An antibody Fv against a DUF1858 protein

The binder covered a surface of short helices and connecting loops on a DUF1858 domain-containing protein from Rhodobacterales, where nonpolar side chains lay among charged ones. All structures and binding effects described here were computed, and none was measured.

Target: MPQPDFDDPDLPLTELFMAWPDMAESFMQRRMLCPGCLIAPFHAITDACLEYDLDEGAFREELQARIKP

Starting Fv: VH: EVKLEESGGGLVQPGGSMKLSCAASGFEFEIYLMDWVRQSPEKGLEWVAEIRTKSSNYAIHYAESVKGRFTVSRDDSKSSVYLQMNSLRAEDTGIYYCSGNNGGYWGQGTLVTVSA VL: QVVLTQSPGIMSASPGEKVTITCSASSSGGPLYWFQQKPGTSPKLWIYSASNLISGVPARFRGSGSGTSYSLTISRMEAEDAATYYCQQGDEYTVTFGGGTKLEIK

Computed backbone of the complex, before any changes:
Amino acid sequence: MPQPDFDDPDLPLTELFMAWPDMAESFMQRRMLCPGCLIAPFHAITDACLEYDLDEGAFREELQARIKP
Amino acid sequence: EVKLEESGGGLVQPGGSMKLSCAASGFEFEIYLMDWVRQSPEKGLEWVAEIRTKSSNYAIHYAESVKGRFTVSRDDSKSSVYLQMNSLRAEDTGIYYCSGNNGGYWGQGTLVTVSA
Amino acid sequence: QVVLTQSPGIMSASPGEKVTITCSASSSGGPLYWFQQKPGTSPKLWIYSASNLISGVPARFRGSGSGTSYSLTISRMEAEDAATYYCQQGDEYTVTFGGGTKLEIK
Repeated sequence: MPQPDFDDPDLPLTELFMAWPDMAESFMQRRMLCPGCLIAPFHAITDACLEYDLDEGAFREELQARIKP
Repeated sequence: EVKLEESGGGLVQPGGSMKLSCAASGFEFEIYLMDWVRQSPEKGLEWVAEIRTKSSNYAIHYAESVKGRFTVSRDDSKSSVYLQMNSLRAEDTGIYYCSGNNGGYWGQGTLVTVSA
Repeated sequence: QVVLTQSPGIMSASPGEKVTITCSASSSGGPLYWFQQKPGTSPKLWIYSASNLISGVPARFRGSGSGTSYSLTISRMEAEDAATYYCQQGDEYTVTFGGGTKLEIK
């Protein structure tokens, strides 16, 4: 089953959540607005990290840990 | 188009019960936490409850003012969230909104009036 | 948990005046949001994560602050800006709204 490239810096959050639904929990735990949904459809992980002042490297590691084998 | 539509409000006597419903569409409902928020002239906006997603085992949290009296639930297959309100008091009177995406989505609200 | 204190509770401004509304948190918490509400309508998300304007919000609005001190500023008041503004912050367990600031046009 083809999946999008998690490492693509331009991958929109809507596509991210469609491929890996459990990643949405990292955003909801922080009560973040879903930046890649209908309000901001082109936002990627980098945009969310900038807007919420998160360390992108650490946040990507947290997200990647939710990928199930 | 995102849409949240509350229903079930009305007039109820103190000590009574009422169940509110919120039907959602236009977004992937099952991955979003959902909130109930109420509003009255005396208190303004007041958060009531949240219910989280399947990946969080549907964890639930309540405002202290409603704990033990209100129960929130959701049905992902129907894209719906519910609020069962028991032992209602006059101070529970207000407009009840369901809200998603941390306040990015709001319904139109349903009025609950608790009066003798 | 977190208490959000908005100041002032009510204020009036003439067209063209600069408006500043404050929101103080009792402790540092999660992202701070601002909502605009006009009578008879649902709240609208206006500013997210302290300083980011929602699409369609006029550029005269600015959000600022961090930690426990936040503000919403309108550089030049317009009649359509008359509304009640609420700040909101949540943590892992609870969500809190400020008491609101009713902004009226003179």

Numbering runs sequentially along each chain. H: and L: mark the binder's heavy and light chains, and unprefixed residues belong to the target. Each mutant was compared with the parent sequence, the best design up to that point.

The first mutant changed H:asparagine 101 to valine and L:asparagine 52 to histidine. H:Asn101 had rested against Leu33 and Cys34, hydrogen bonding to the Cys34 backbone, while L:Asn52 grazed Glu51. The result: a worse predicted binder. No reliable placement emerged. Valine cannot make a side-chain hydrogen bond, which may have mattered, though the two mutations were not separated.

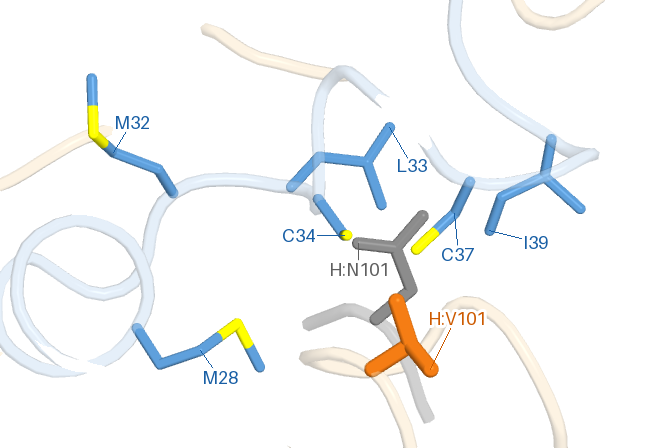
H:asparagine 101 to valine near Leu33 and Cys34, with the old side chain gray, the new one orange and target residues blue. Dashes in these pictures mark polar contacts in a single prediction; the text goes by what most predictions agree on, which may be fewer bonds.

Next came H:isoleucine 31 to threonine with L:tyrosine 33 to arginine. H:Ile31 had brushed Met28. L:Tyr33 had hydrogen bonded to the backbone of Arg31 and Leu33, and to Tyr52, against which it also lay. In the parent sequence, the pair seemed strongly unfavorable to predicted binding. The complex was unresolved, but losing the ring and placing a positive charge near Arg31 were plausible costs.

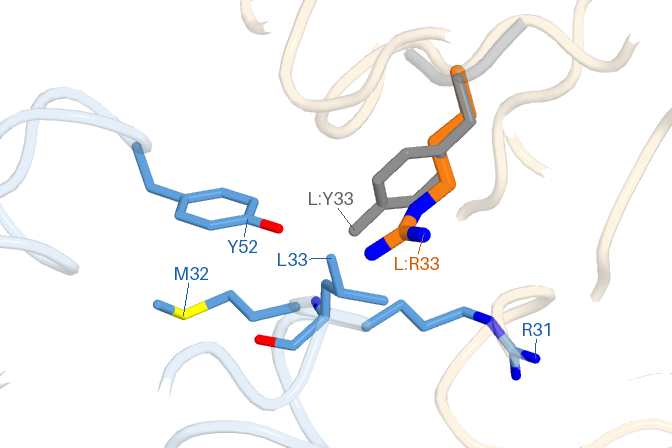
L:tyrosine 33 to arginine, overlaid on the parent's pose beside Arg31, Leu33 and Tyr52.

H:aspartate 35 to glutamate and H:glutamate 50 to asparagine altered the acids that formed salt bridges with Arg31. This mutant was predicted to associate less readily than the parent. Its pose was uncertain. Lengthening one acid and neutralizing the other probably spoiled the pairing with the arginine.

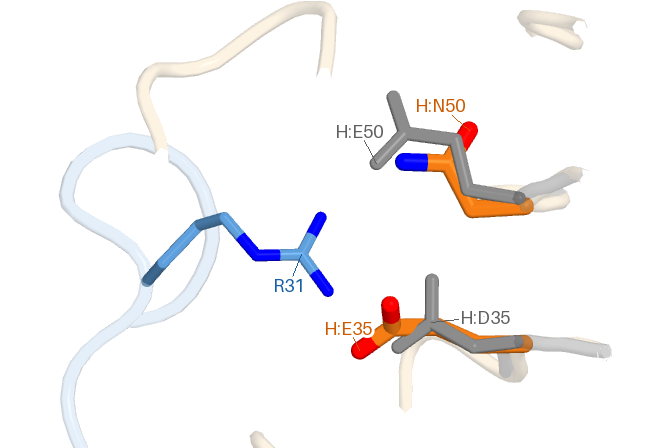
H:aspartate 35 to glutamate and H:glutamate 50 to asparagine, overlaid on the parent's pose at Arg31.

H:serine 56 to tyrosine was combined with H:asparagine 102 to aspartate. The serine had hydrogen bonded to Glu25, and the asparagine to both the side chain and backbone of Arg31. It would seem that these left computed affinity lower. No dependable structure showed why, although aspartate cannot donate a hydrogen bond and tyrosine may have been too long for serine's role.

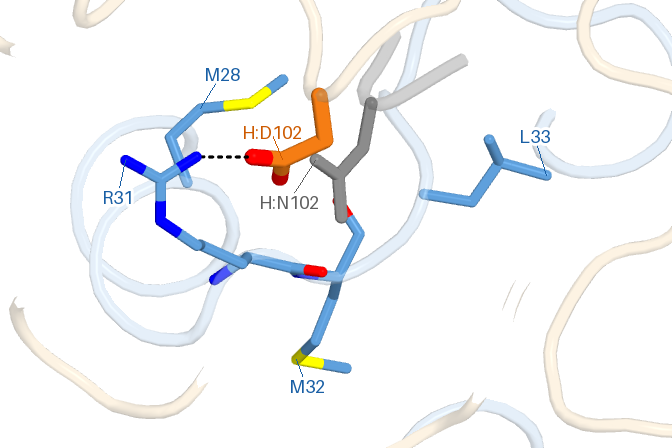
H:asparagine 102 to aspartate near Met28, Arg31 and Met32.

L:valine 95 to isoleucine enlarged a side chain lying against Arg31. The prediction: essentially no change in binding. Isoleucine made the same contact, so its extra carbon apparently added little.

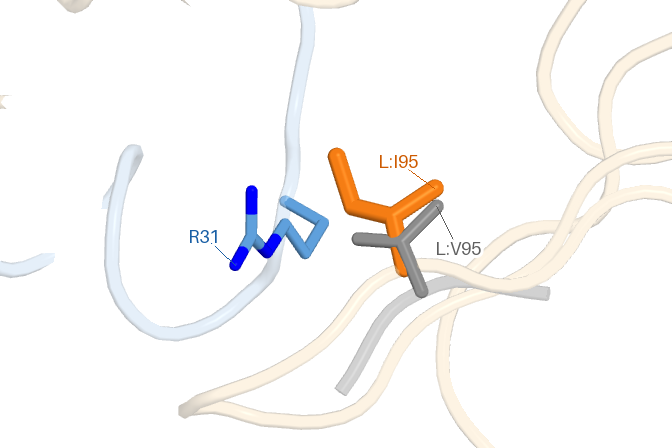
L:valine 95 to isoleucine beside Arg31.

H:leucine 33 to phenylalanine came with H:glycine 104 to alanine. The leucine had leaned on Met28, and the glycine had only skimmed Leu33. Placed in the parent, they appeared favorable to modelled binding, and both were carried forward. H:Phe33 spanned Glu25, Met28 and Gln29, while H:Ala104 made only faint contact with Leu33 and Ile39. H:Tyr32 now reached Met28 and H:Ser55 met Asp22 and Glu25, but the salt bridge from H:Arg52 to Glu25 and the L:Val95 contact with Arg31 were lost. Broader coverage of the helix by the ring was a likely reason, though neither mutation was tested alone.

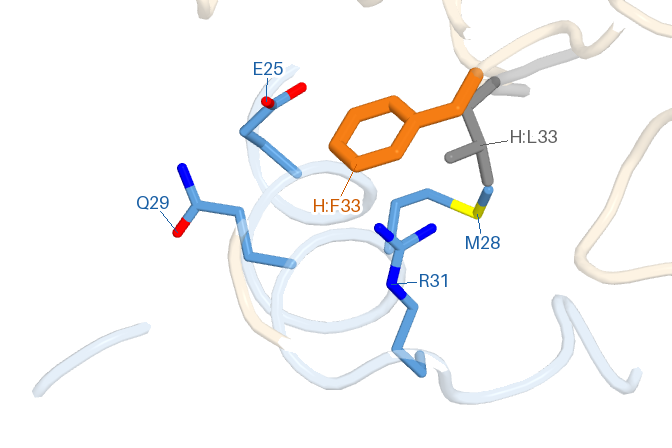
H:leucine 33 to phenylalanine among Glu25, Met28 and Gln29.

H:serine 55 to aspartate and H:asparagine 101 to arginine followed. The serine had hydrogen bonded to Asp22 and touched Glu25, and the asparagine had held the Cys34 backbone. The mutant was expected to associate far less readily than the parent. It could not be placed with confidence. Aspartate may have been repelled by the target's acids, and arginine may have crowded the loop.

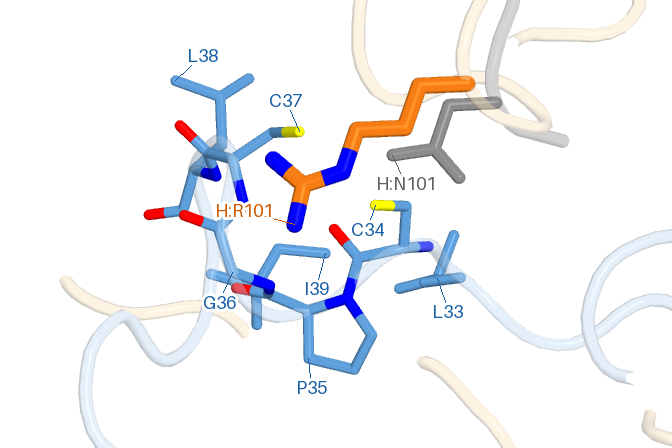
H:asparagine 101 to arginine, overlaid on the parent's pose near Cys34 and Cys37.

L:tyrosine 33 to glutamate was paired with L:glycine 90 to aspartate. The tyrosine had engaged Arg31, Leu33 and Tyr52, whereas the glycine hardly reached Arg31. Together they seemed to lower predicted affinity. The binding mode was unclear. Added acids near Arg31 apparently could not replace the tyrosine's shape and hydrogen bonds.

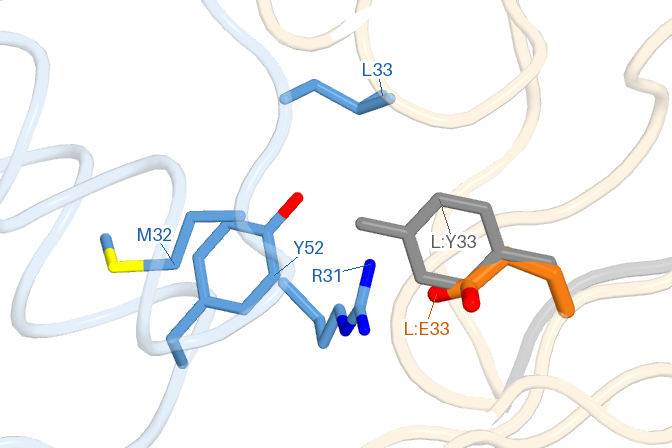
L:tyrosine 33 to glutamate, overlaid on the parent's pose beside Arg31, Leu33 and Tyr52.

H:serine 55 to phenylalanine, made alone, replaced the hydroxyl bonded to Asp22 next to Glu25. The outcome: a better predicted binder, which became the parent sequence. The ring lay across Pro21, Asp22 and Glu25, although L:Ile54 lost touch with Ile39. Covering the proline and the carbon portions of the acidic side chains was probably worth more than an exposed hydrogen bond.

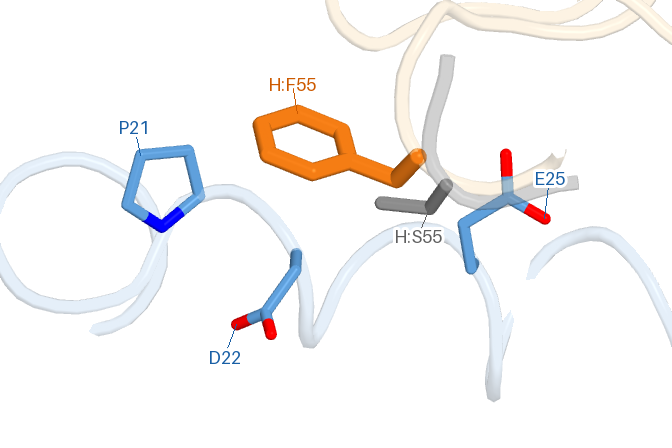
H:serine 55 to phenylalanine beside Pro21, Asp22 and Glu25.

H:phenylalanine 55 to leucine exchanged that ring, and L:tyrosine 48 to arginine replaced a framework residue that touched Leu33 and hydrogen bonded to Glu51. In the parent, this combination looked highly unfavorable to computed binding. No trustworthy pose was obtained. Losing aromatic surface at separate parts of the interface may have outweighed any attraction between arginine and Glu51.

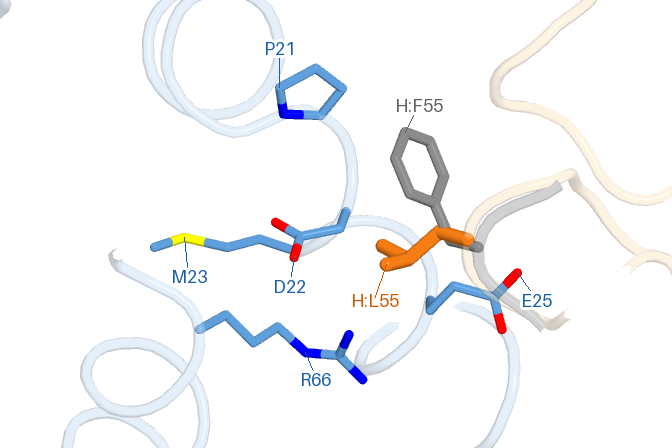
H:phenylalanine 55 to leucine, overlaid on the parent's pose near Pro21, Asp22 and Glu25.

H:glutamate 28 to methionine accompanied H:tyrosine 105 to proline. The glutamate had no lasting target contact, and the tyrosine brushed Cys37 and Leu38. This mutant was predicted to associate more readily than the parent, and both mutations were kept. H:Met28 settled against Phe17 and Met18, H:Pro105 made no stable contact, and H:Asn102 lost a hydrogen bond to the Met32 backbone. The new hydrophobic contact offered an explanation, but proline could also have helped by shaping its loop.

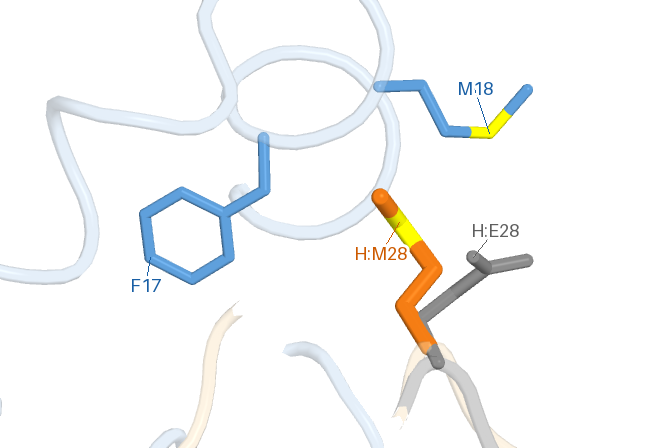
H:glutamate 28 to methionine beside Phe17 and Met18.

L:tyrosine 93 to lysine and L:valine 95 to isoleucine changed residues that now only grazed Arg31. It would seem that they left predicted affinity about where it was. Isoleucine made fuller contact with Arg31, to no evident benefit, and lysine stayed at the margin.

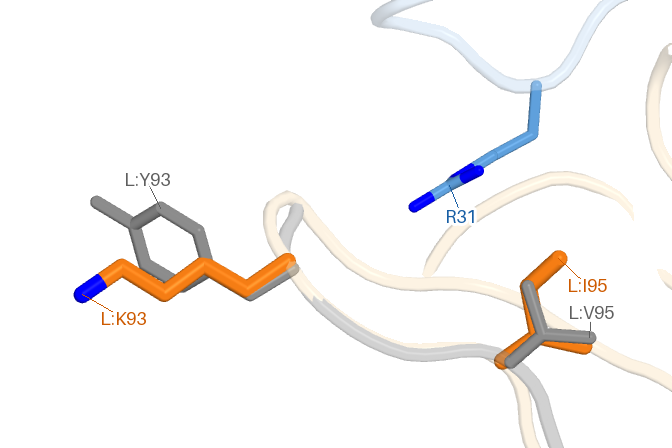
L:tyrosine 93 to lysine and L:valine 95 to isoleucine near Arg31.

L:tyrosine 93 to lysine was then made alone, at the same fringe of Arg31. The result: no appreciable change in modelled binding. Lysine scarcely reached the arginine, probably too little for its charge to matter.

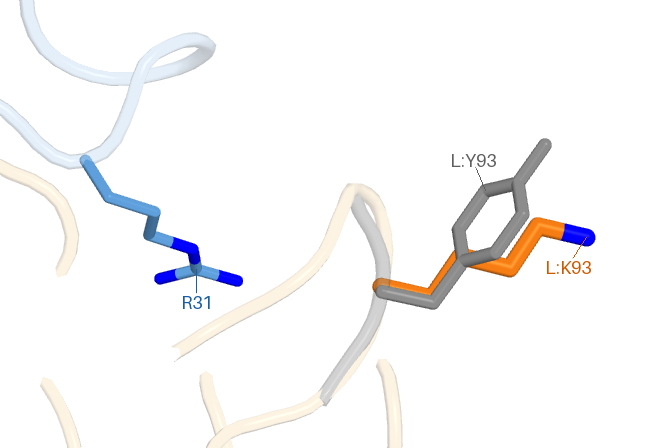
L:tyrosine 93 to lysine near Arg31.

H:glycine 103 to lysine added a side chain where there had been no persistent contact. In the parent, it seemed inconsequential for predicted binding. Lysine reached Leu33, but L:Tyr33 stopped resting on that residue, H:Met28 left Phe17, and H:Tyr32 left Met28. The gain and losses may have cancelled.

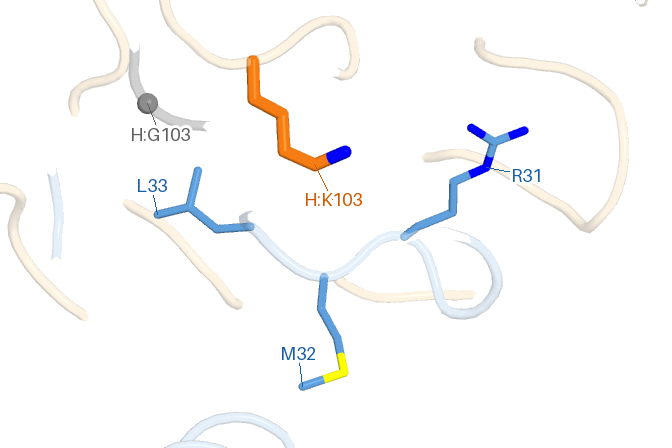
H:glycine 103 to lysine near Arg31 and Leu33, with the parent overlaid on the mutant's pose.

H:alanine 104 to tryptophan was joined by L:tyrosine 48 to glutamine. The alanine had skimmed Leu38, and the tyrosine had engaged Leu33 and Glu51. The mutant was expected to associate about as readily as the parent. Tryptophan met Ile39, while glutamine kept the Leu33 contact and hydrogen bonded to Glu51 and Tyr52. H:Asn101 and H:Asn102 gained hydrogen bonds to the target backbone, while L:Tyr33 lost one. The tyrosine at L:48 thus appeared replaceable, at least alongside the tryptophan.

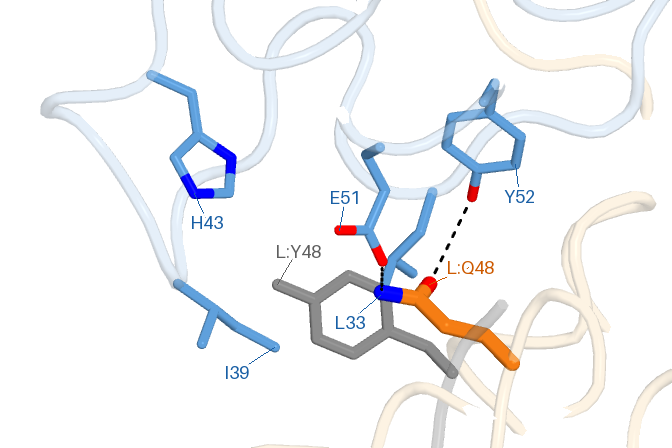
L:tyrosine 48 to glutamine among Leu33, Glu51 and Tyr52.

H:phenylalanine 27 to lysine was tried with H:phenylalanine 55 to leucine. The former ring had brushed Leu38, and the latter covered Pro21, Asp22 and Glu25. The pair would seem to have left computed affinity lower. Lysine made no regular contact, and leucine kept Asp22 and Glu25 but missed Pro21. Leucine's shorter reach may have been responsible, as may a disturbance of the loop around H:27.

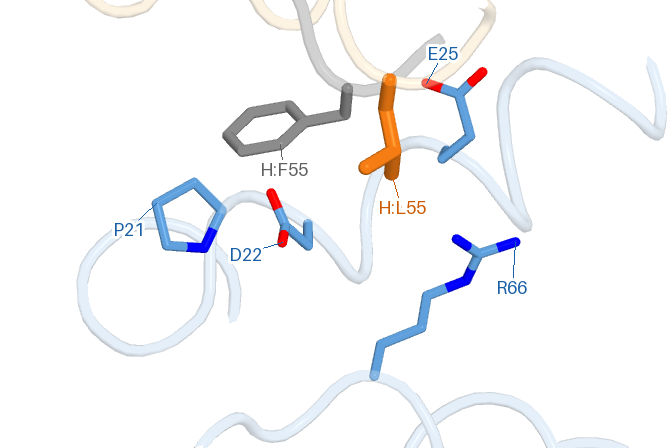
H:phenylalanine 55 to leucine beside Pro21, Asp22 and Glu25.

H:arginine 52 to tryptophan removed a positive charge lying close to Arg31. The prediction: much the same binding. Tryptophan touched Gln29 and L:Asn52 met Glu51, but H:Phe33 lost Glu25 and L:Tyr48 lost Leu33, perhaps offsetting any relief of repulsion.

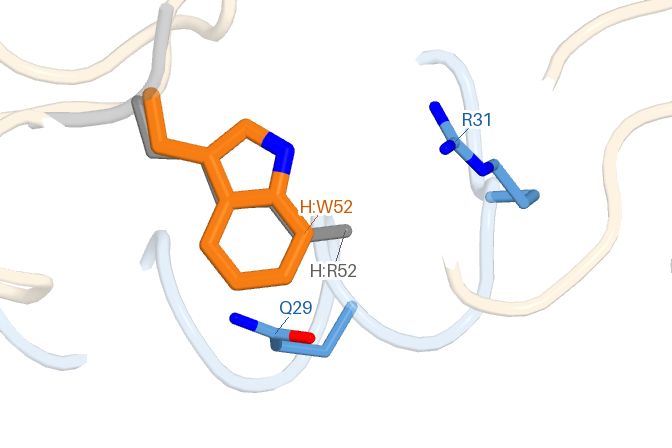
H:arginine 52 to tryptophan near Gln29 and Arg31.

The best design overall carried H:Met28, H:Phe33, H:Phe55, H:Ala104 and H:Pro105, with the light chain unchanged. It was predicted to bind far better than the starting Fv, with moderate confidence in the modelled interface.

Final Fv: VH: EVKLEESGGGLVQPGGSMKLSCAASGFMFEIYFMDWVRQSPEKGLEWVAEIRTKFSNYAIHYAESVKGRFTVSRDDSKSSVYLQMNSLRAEDTGIYYCSGNNGAPWGQGTLVTVSA VL: QVVLTQSPGIMSASPGEKVTITCSASSSGGPLYWFQQKPGTSPKLWIYSASNLISGVPARFRGSGSGTSYSLTISRMEAEDAATYYCQQGDEYTVTFGGGTKLEIK

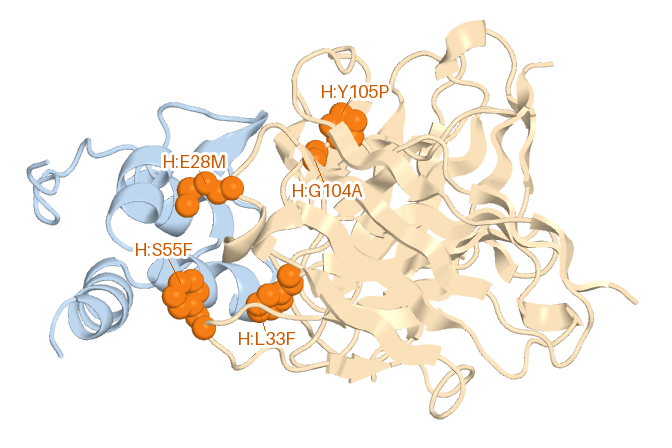
The final complex, with the target pale blue, the binder pale orange and side chains that differ from the start as orange spheres.

The predictions favored broad nonpolar coverage of the helical face: phenylalanine at H:55 over Pro21, Asp22 and Glu25, phenylalanine at H:33 around Met28, and methionine at H:28 against Phe17 and Met18. Only the H:55 gain was isolated. They also favored keeping the polar anchors, namely an acid at H:50 for Arg31, tyrosine at L:33 for the loop backbone and Tyr52, a small hydroxyl at H:56 for Glu25, and the asparagines at H:101 and H:102. At L:48, a neutral side chain able to touch Leu33 and hydrogen bond to Glu51 appeared suitable. The changes tried at L:93, L:95, H:52 and H:103 offered little. On the evidence of paired mutations, the predictions argued against a charge at L:33, arginine at L:48 or H:101, and aspartate or leucine at H:55.